# Designing a minibinder for the strand edge of an SH3 domain-containing protein

An exposed β-strand edge poses a mixed chemical problem. Its backbone offers hydrogen bonds that demand precise alignment, while the side chains around it can be oily, aromatic or charged. A binder has to cover the nonpolar surface without stripping water from charges that it cannot pair. The target here, an SH3 domain-containing protein from Sphingomonadaceae, presents such a site.

The target sequence, possibly one domain of the protein, is: MYKMFGIKRLGYYLSLLLAVVVFAMPQPSLAEVRNPPYWVSIAAGQARMRTGPGRSFPATWLYQRRDLPVRVLEIYPNWRKVEDPDGAKGWIQSNLLSEKRTAMVRGGVVAMREAPNPSAKILWRAAPGVIGRVTKCQSSYCEFDVLGKIGYVEIASLWGITPGEAID

The starting binder, 66 residues long, is: MKEIKMEKLGIEFTLVEDGDKEPIMVVTMDGEKLLFPDAEKVMELRENIDDAEELQKAIKELLEEN

Predicted structure:
């Protein structure tokens, strides 16, 4: 009788320990992990998009565009499922991607302005497909840097930025 | 970063290169500064059109991407 009672109490403690371990263990590393979707850019001069998260999966595209913005949809160790500006989806090795924020001009020619408002002087006009670094994103404008040619651009004209997103 | 300026028919073309990044072409005409993502296409227009009005028209059409 005393042994059976001790076994029941031991089983209770084991259940509590498992519950605590489960709550403590499923926290992934907080240093780099973001929940998809989020934005990254191609860091390499060549990057293969594959049908799955591994080198044994066939390639569907070869990107030859450094700084191309892509949207991360899914995470697997050393691999990211991404979407490109044309809507193509697939897996790229994570070491070929950078946290550097870039965007691509979409929809039509965009004004690059001296200040983040529609009355500001136009410094440059960028054709669709132009890629630049994005910084200082607030409200409806980002500072857009195309190889040292800098101006403020409406977020609605860019692919690579979530509407309303702040970038600093 | 390297910039190479070329002029033809009153239009200024500046090729901008930065390492292994995709080059851009800057076209200055009619008081505007235009940025193109396909520098090779802009160079093709420049090399193959010898009329000022025709060249300006072709560049404006490329800018609008029909």
């Amino acid at each position: 009788m005393y042994k059976m009672f001790g076994i029941k109490r031991l089983g209770y403690y084991l259940s509590l320990l498992l519950a605590v371990v489960v709550f403590a263990m499923p926290q992934p590393s907080l240093a780099e992990v973001r929940n998809p979707p989020y934005w990254v850019s191609i860091a390499a001069g060549q990057a293969r998009m594959r049908t799955g998260p591994g080198r044994s999966f066939p390639a569907t595209w070869l990107y030859q565009r450094r700084d191309l913005p892509v949207r991360v949809l899914e995470i697997y160790p050393n691999w990211r499922k991404v979407e490109d500006p044309d809507g193509a989806k697939g897996w790229i090795q994570s070491n070929l991607l950078s946290e550097k924020r870039t965007a691509m001009v979409r929809g039509g020619v965009v004004a690059m302005r001296e200040a983040p408002n529609p009355s500001a002087k136009i410094l440059w006009r960028a054709a669709p497909g132009v890629i630049g670094r994005v910084t200082k994103c607030q409200s409806s404008y980002c500072e857009f840097d195309v190889l040292g040619k800098i101006g403020y651009v409406e977020i609605a004209s860019l692919w690579g930025i979530t509407p309303g997103e702040a970038i600093d | 970063m390297k910039e190479i300026k070329m002029e033809k028919l009153g239009i200024e073309f500046t090729l901008v290169e930065d390492g292994d990044k995709e080059p851009i072409m800057v076209v200055t005409m009619d008081g505007e500064k235009l940025l193109f993502p396909d520098a090779e296409k802009v160079m093709e227009l420049r090399e193959n059109i010898d009329d000022a009005e025709e060249l300006q028209k072709a560049i404006k059409e490329l800018l609008e991407e029909n």

Every structure here is modelled, and every verdict on binding comes from a prediction rather than a measurement.

In the starting model, the binder's fourth strand pairs with the target through backbone hydrogen bonds, from K33 to target R125 and from L35 to target R125 and A127. Its third strand lies against target W124, V146 and L147, and its second helix reaches target V109 and A127. Each step applies one or more substitutions to the running best. Target residues are always marked as such, and all others belong to the binder.

## Step 1: K33L

K33L, in the fourth strand, is predicted to diminish binding. Leucine keeps both the contact with target W124 and the backbone hydrogen bond to target R125, so the contacts alone do not explain the loss. Lysine may suit the tryptophan better because it can lay a flexible chain and a positive charge near the ring. The starting design remains the running best.

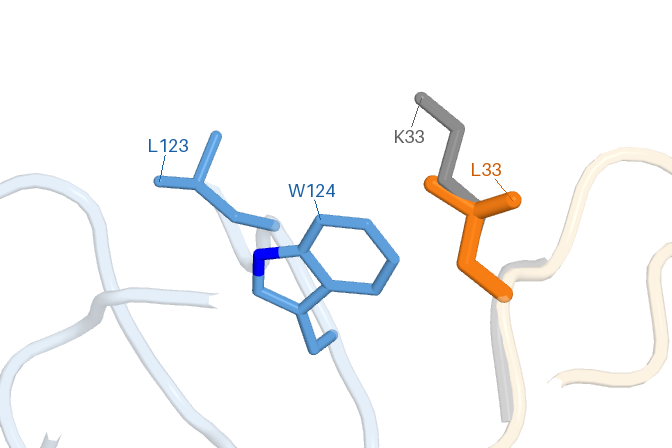
K33L is shown beside target L123 and W124, with the old side chain in gray, the new one in orange and target residues in blue. These views use one predicted model apiece and draw its polar contacts as dashes; the text counts only contacts that most of the models share.

## Step 2: P23V and L63M

With P23V in the third strand and L63M in the second helix, computed binding goes up. Position 23 makes no lasting target contact before or after. M63 retains leucine's contacts with target V109 and A127 and also reaches target R125 and A126, plausibly because methionine is longer and more flexible, although its effect is not isolated. The salt bridges from D20 to target R66 and from K21 to target D67 disappear, as does a close approach between the like charges of K21 and target K100. Both substitutions carry forward.

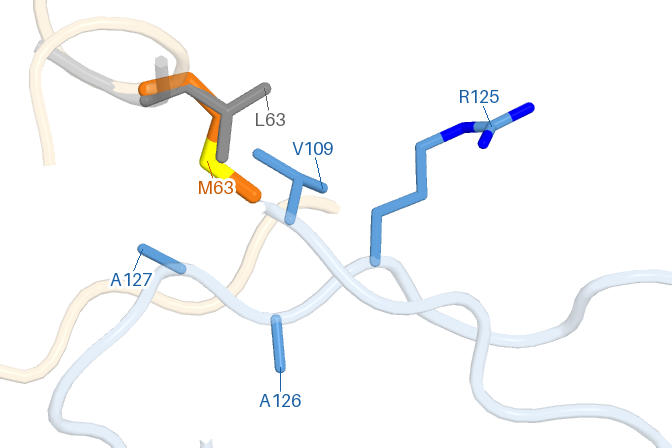
L63M is shown with target V109, R125, A126 and A127.

## Step 3: E22D and F36L

The pair E22D and F36L is predicted to be tolerated, leaving binding about the same. In the third strand, E22 only grazes target R65 and L147, whereas D22 rests against target L147 but brings its negative charge near target D67. These effects may offset each other. Position 36, in the fourth strand, merely brushes target A127 and V130 with either side chain. Neither substitution is kept.

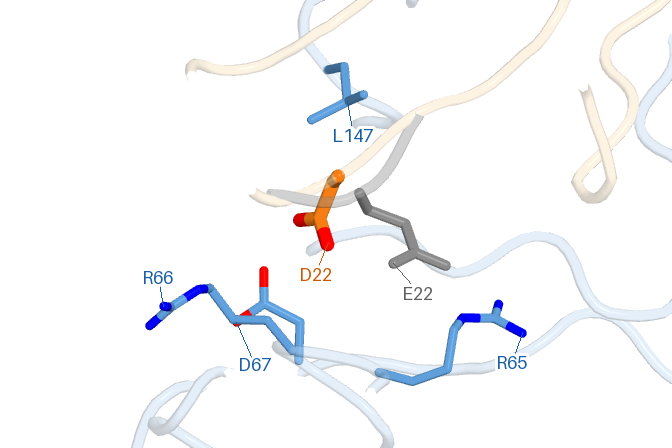
E22D is shown with target R65, R66, D67 and L147.

## Step 4: I24V and L35K

I24V together with L35K is predicted to bind far worse. In the running best, I24 on the third strand touches target V146 and L147, while L35 on the fourth nestles among target M112, W124, A126, V146 and K149. The variant cannot be placed reliably on the target. Burying a lysine in that largely nonpolar pocket is a likely cause, though shortening residue 24 may contribute. Both are dropped.

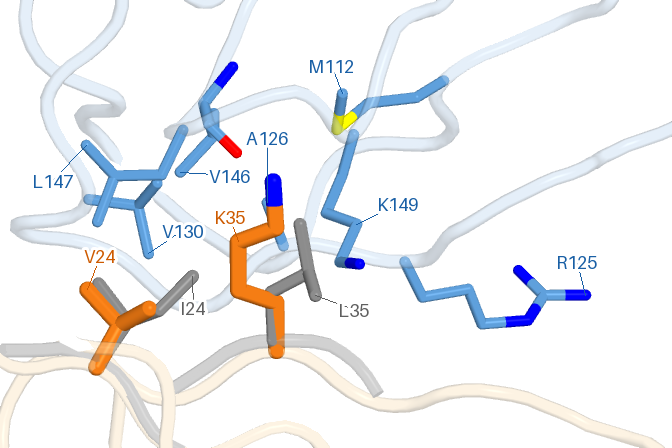
L35K and I24V are overlaid on the earlier design's pose, near target M112, A126, V146, L147 and K149.

## Step 5: I24F and V26I

Computed binding goes down with I24F and V26I, both in the third strand. F24 meets target V146 and L147 as isoleucine does, and I26 settles against target W124, which valine only skims. However, V16 loses its contact with target L147. The added bulk may disturb neighboring side chains, but either substitution could be responsible. The running best is unchanged.

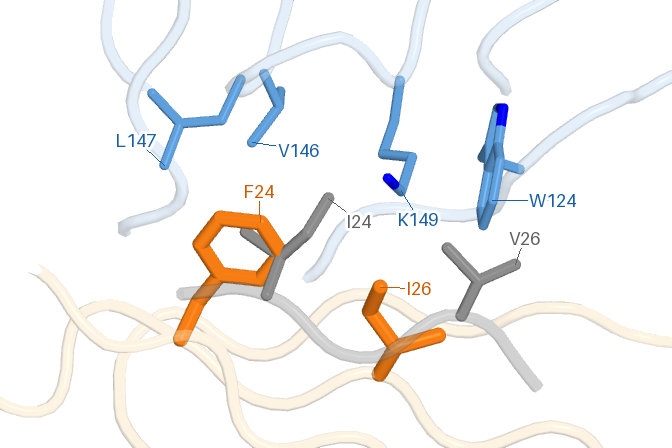
I24F and V26I are shown with target W124, V146, L147 and K149.

## Step 6: L35E and F36L

L35E and F36L, neighbors in the fourth strand, are predicted to be severely damaging. No trustworthy bound arrangement emerges. Since F36L is part of the tolerated pair in step 3, suspicion falls on glutamate, which would have to shed water to enter leucine's pocket. The nearby positive charge of target K149 apparently cannot compensate. The pair is discarded.

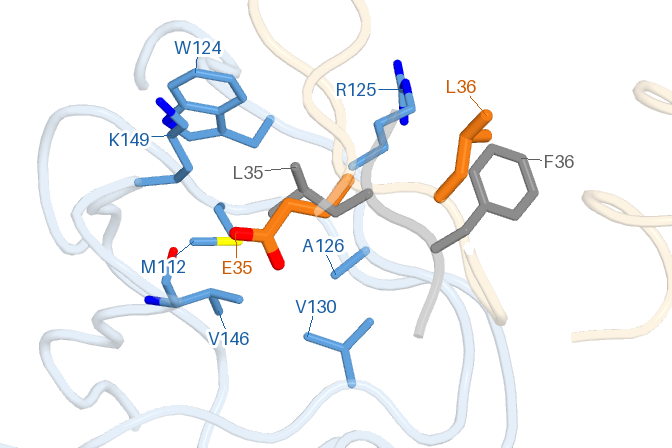
L35E and F36L are overlaid on the earlier design's pose, near target M112, W124, A126, V130, V146 and K149.

## Step 7: V16I and N48K

V16I with N48K is predicted to boost binding. In the second strand, residue 16 stays against target L147, and isoleucine's extra carbon may cover that leucine more fully, even as D18 and I24 lose touch with it. Position 48, in the first helix, has no consistent target contact in either form, although an indirect effect remains possible. Both join the running best.

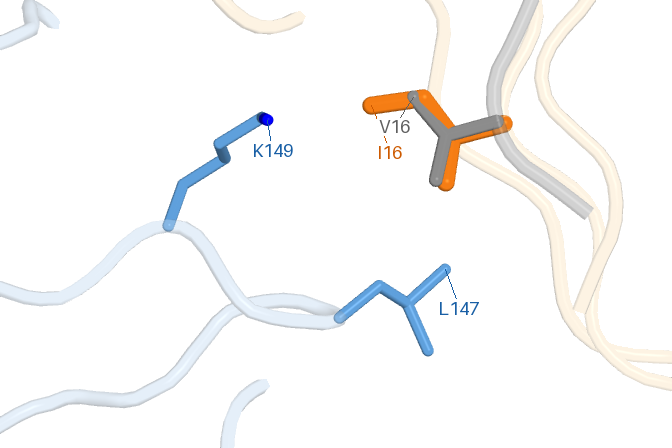
V16I is shown with target L147 and K149.

## Step 8: M1L and L34R

Combining M1L and L34R is expected to hurt binding. At the N-terminus, leucine preserves methionine's contact with target L147. In the fourth strand, L34 lies along target R125, whereas R34 scarcely reaches it. Repulsion between the arginines and the loss of nonpolar contact are reasonable explanations, though M1L is not cleared. Neither is retained.

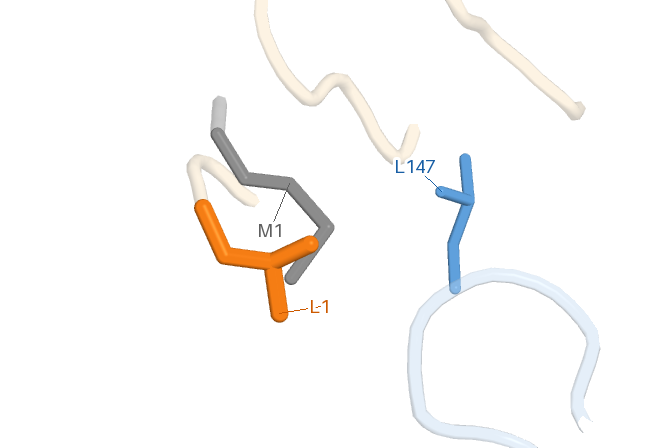
M1L is shown beside target L147.

## Step 9: M29F and R46M

M29F in the third strand and R46M in the first helix are together predicted to be advantageous. Neither position steadily touches the target, before or after, so direct contacts offer no explanation. Elsewhere, T28 comes to rest on target W124 and L35 loses contact with target K149, which may reflect a small shift in how the binder sits. This variant becomes the running best.

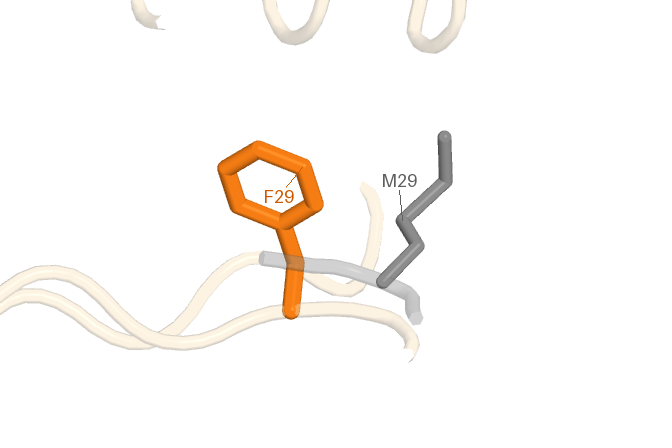
M29F is shown with the old binder laid onto the new pose and no target residue close enough to draw.

## Step 10: V23W

The V23W variant is predicted to bind worse. In the current running best, this third-strand valine leans on target R65, but tryptophan finds no stable partner. The salt bridge that D18 now makes with target R66 is also lost, and I24 shifts from target V146 to target L147. The large ring may simply not fit where valine does, and V23 stays.

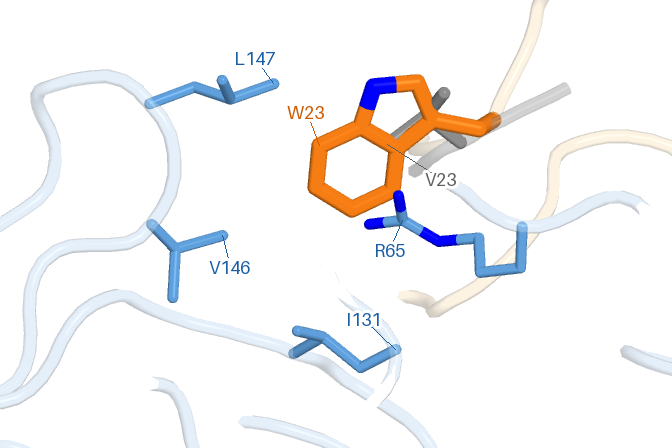
V23W is shown with target R65, I131, V146 and L147.

## Step 11: K33T

With K33T, computed binding goes down sharply. Threonine preserves the fourth strand's hydrogen bond to target R125 and still touches target W124, but V26 and T28 both leave that tryptophan, and D18 loses its salt bridge to target R66. Taken with step 1, this suggests that lysine's length or charge supplies something that shorter, branched, neutral side chains lack. K33 is retained.

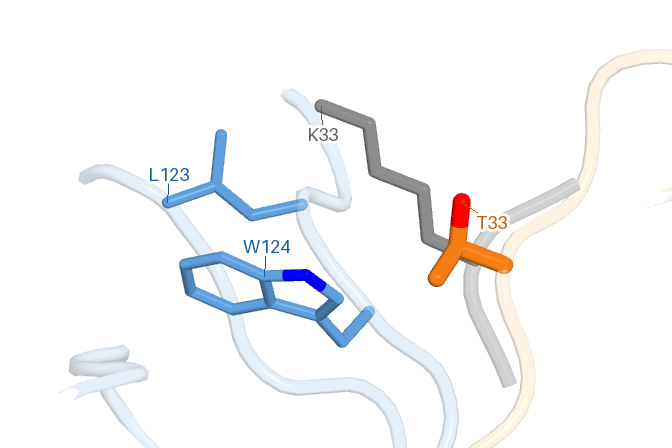
K33T is shown beside target L123 and W124.

## Step 12: D18K and L35F

D18K plus L35F is predicted to diminish binding greatly. On the second strand, the charge reversal exchanges a salt bridge with target R66 for one with target D67. F35 keeps leucine's contacts and backbone hydrogen bonds and adds target V130 and K149, while I24 loses target V146. The ring may crowd the pocket despite touching more of it, but its effect cannot be separated from the charge reversal. Both are set aside.

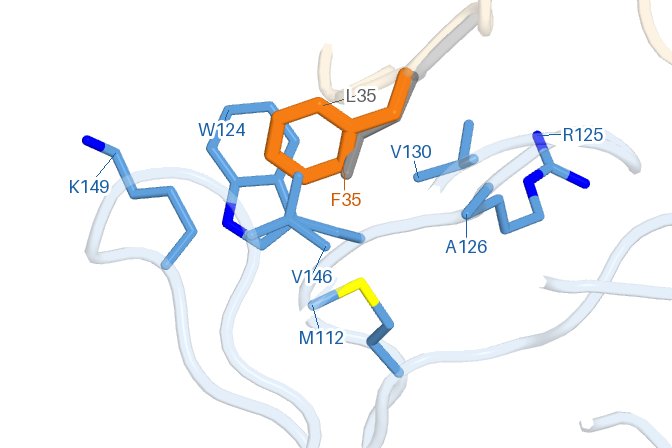
L35F is shown among target M112, W124, A126, V130, V146 and K149.

## Step 13: E32K

E32K, in the fourth strand, is expected to hurt binding badly. Glutamate forms a salt bridge with target R125 in the starting model, although here both it and lysine make only glancing contact. Charges act at a distance, so replacing attraction with repulsion could still be costly. V26 also loses target W124 and K149, and a new salt bridge from E3 to target K149 accompanies the loss of D18's to target R66. The running best keeps E32.

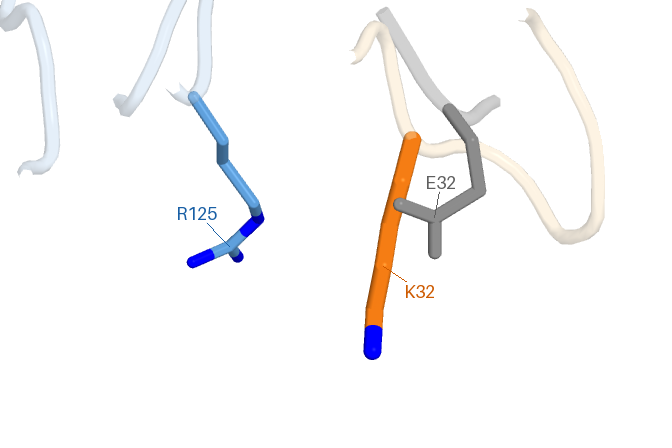
E32K is shown beside target R125.

## Step 14: K33I and L35I

A fourth strand carrying K33I and L35I is predicted to bind much worse. The backbone hydrogen bonds survive, and I33 still meets target W124, though V26 and T28 no longer do. I35 gives up target M112 and V146 for target V130 and K149, suggesting that branching nearer the backbone fills the pocket differently. Replacing K33 alone is already unfavorable in steps 1 and 11, so the share due to L35I is uncertain. Neither carries forward.

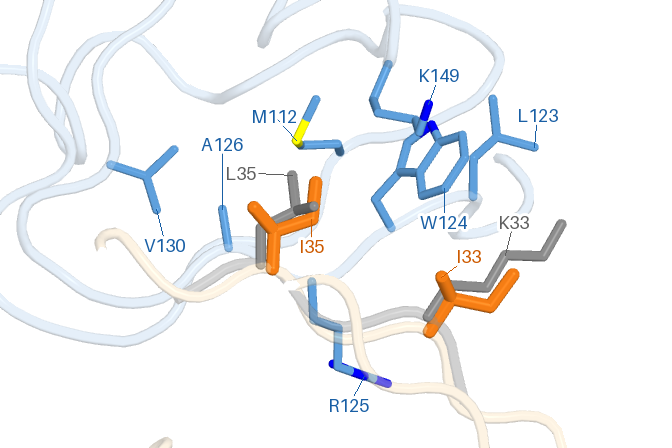
L35I and K33I are shown with target M112, L123, W124, A126, V130 and K149.

## Step 15: M1E and L34Q

M1E with L34Q is predicted to be highly damaging. The N-terminal contact with target L147 and the fourth-strand contact with target R125 both dwindle to a light touch, and V26 and T28 slip off target W124. Each substitution puts a polar group where a nonpolar side chain covers target surface, so both may contribute. The running best stands.

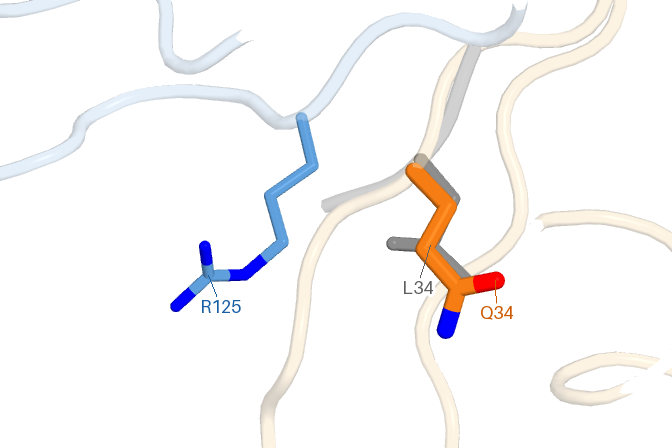
L34Q is shown beside target R125.

## Step 16: P37M

Computed binding goes down steeply with P37M, in the loop after the fourth strand. Methionine keeps proline's contacts with target G129 and V130 and extends to target R65 and I131. Meanwhile, D18 loses its salt bridge to target R66, and T28 leaves target W124. Proline's ring restricts the backbone, and that rigidity may be worth more than the extra reach. P37 remains.

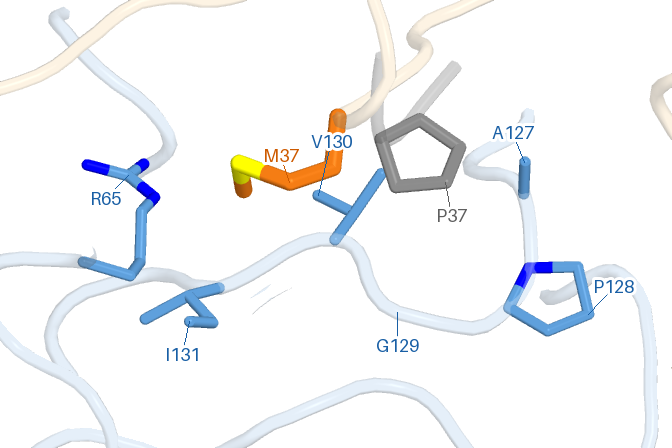
P37M is shown with target R65, G129, V130 and I131.

## Step 17: I24L

I24L, in the third strand, is expected to help binding. Isoleucine contacts target V146, whereas leucine spans target V130, V146 and L147, and L35 regains target K149. The two isomers have the same size, so the benefit probably comes from shape, with the branch farther from the backbone fitting this nonpolar patch better. The substitution is kept.

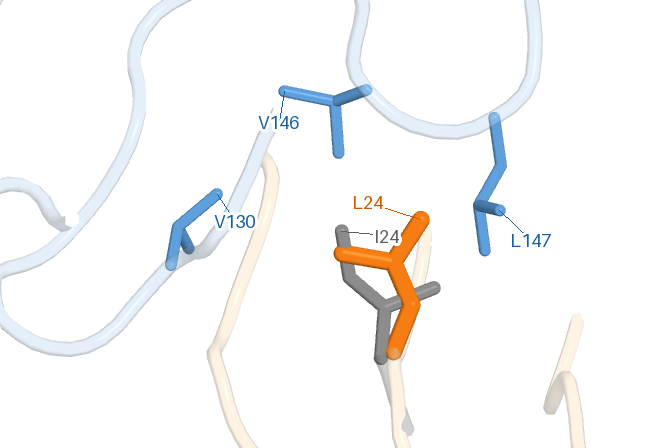
I24L is shown with target V130, V146 and L147.

## Step 18: L24Y and L35G

The variant with L24Y and L35G is predicted to bind far worse. Its position on the target is too uncertain to assign contacts. Glycine removes the side chain that fills the pocket by target M112 and W124 and may loosen the fourth strand, while tyrosine brings a bulky ring and a hydroxyl to the adjacent nonpolar patch. Either could be disruptive, and neither is adopted.

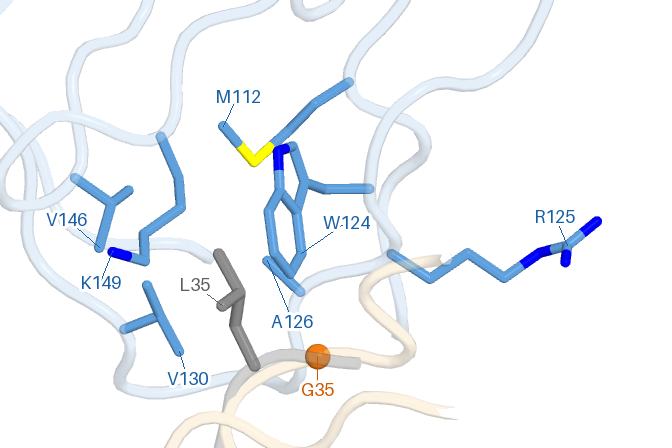
L35G is overlaid on the earlier design's pose, near target M112, W124, A126, V146 and K149.

## The final design

The best design overall comes from step 17 and carries V16I, P23V, I24L, M29F, R46M, N48K and L63M. It is predicted to bind far better than the start, with a confidently modelled interface.

Its sequence is: MKEIKMEKLGIEFTLIEDGDKEVLMVVTFDGEKLLFPDAEKVMELMEKIDDAEELQKAIKELMEEN

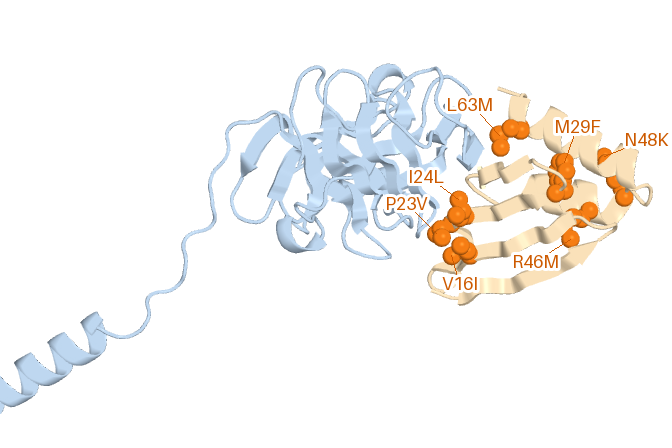
The whole final complex is shown with the target in pale blue, the binder in pale orange and the side chains that differ from the start as orange spheres.

## What this target wants

The predictions favor a binder strand that hydrogen-bonds to the backbone of target R125 and A127 and places L35 in the pocket formed by target M112, W124, A126, V146 and K149. Every variant that replaces this leucine fares far worse, although each carries a second substitution. Single substitutions support keeping E32 near target R125, K33 against target W124, and P37 over target G129 and V130. Paired substitutions suggest that position 34 should stay nonpolar.

Around that strand, the predictions favor medium-sized nonpolar side chains: L24 across target V130, V146 and L147, M1 and I16 on target L147, a compact V23 by target R65, and M63 at target V109 and A127. Only L24 has an isolated predicted gain. The other retained substitutions arrive in pairs, and F29, M46 and K48 lack steady target contacts.

The changes to avoid are a charge or a cavity at position 35, positive charges facing target R125, branched replacements for K33, and probably large rings at positions 23, 24 and 35. Touching more of this target does not by itself raise computed binding, which appears to depend on side chains of suitable shape and charge along the paired strand.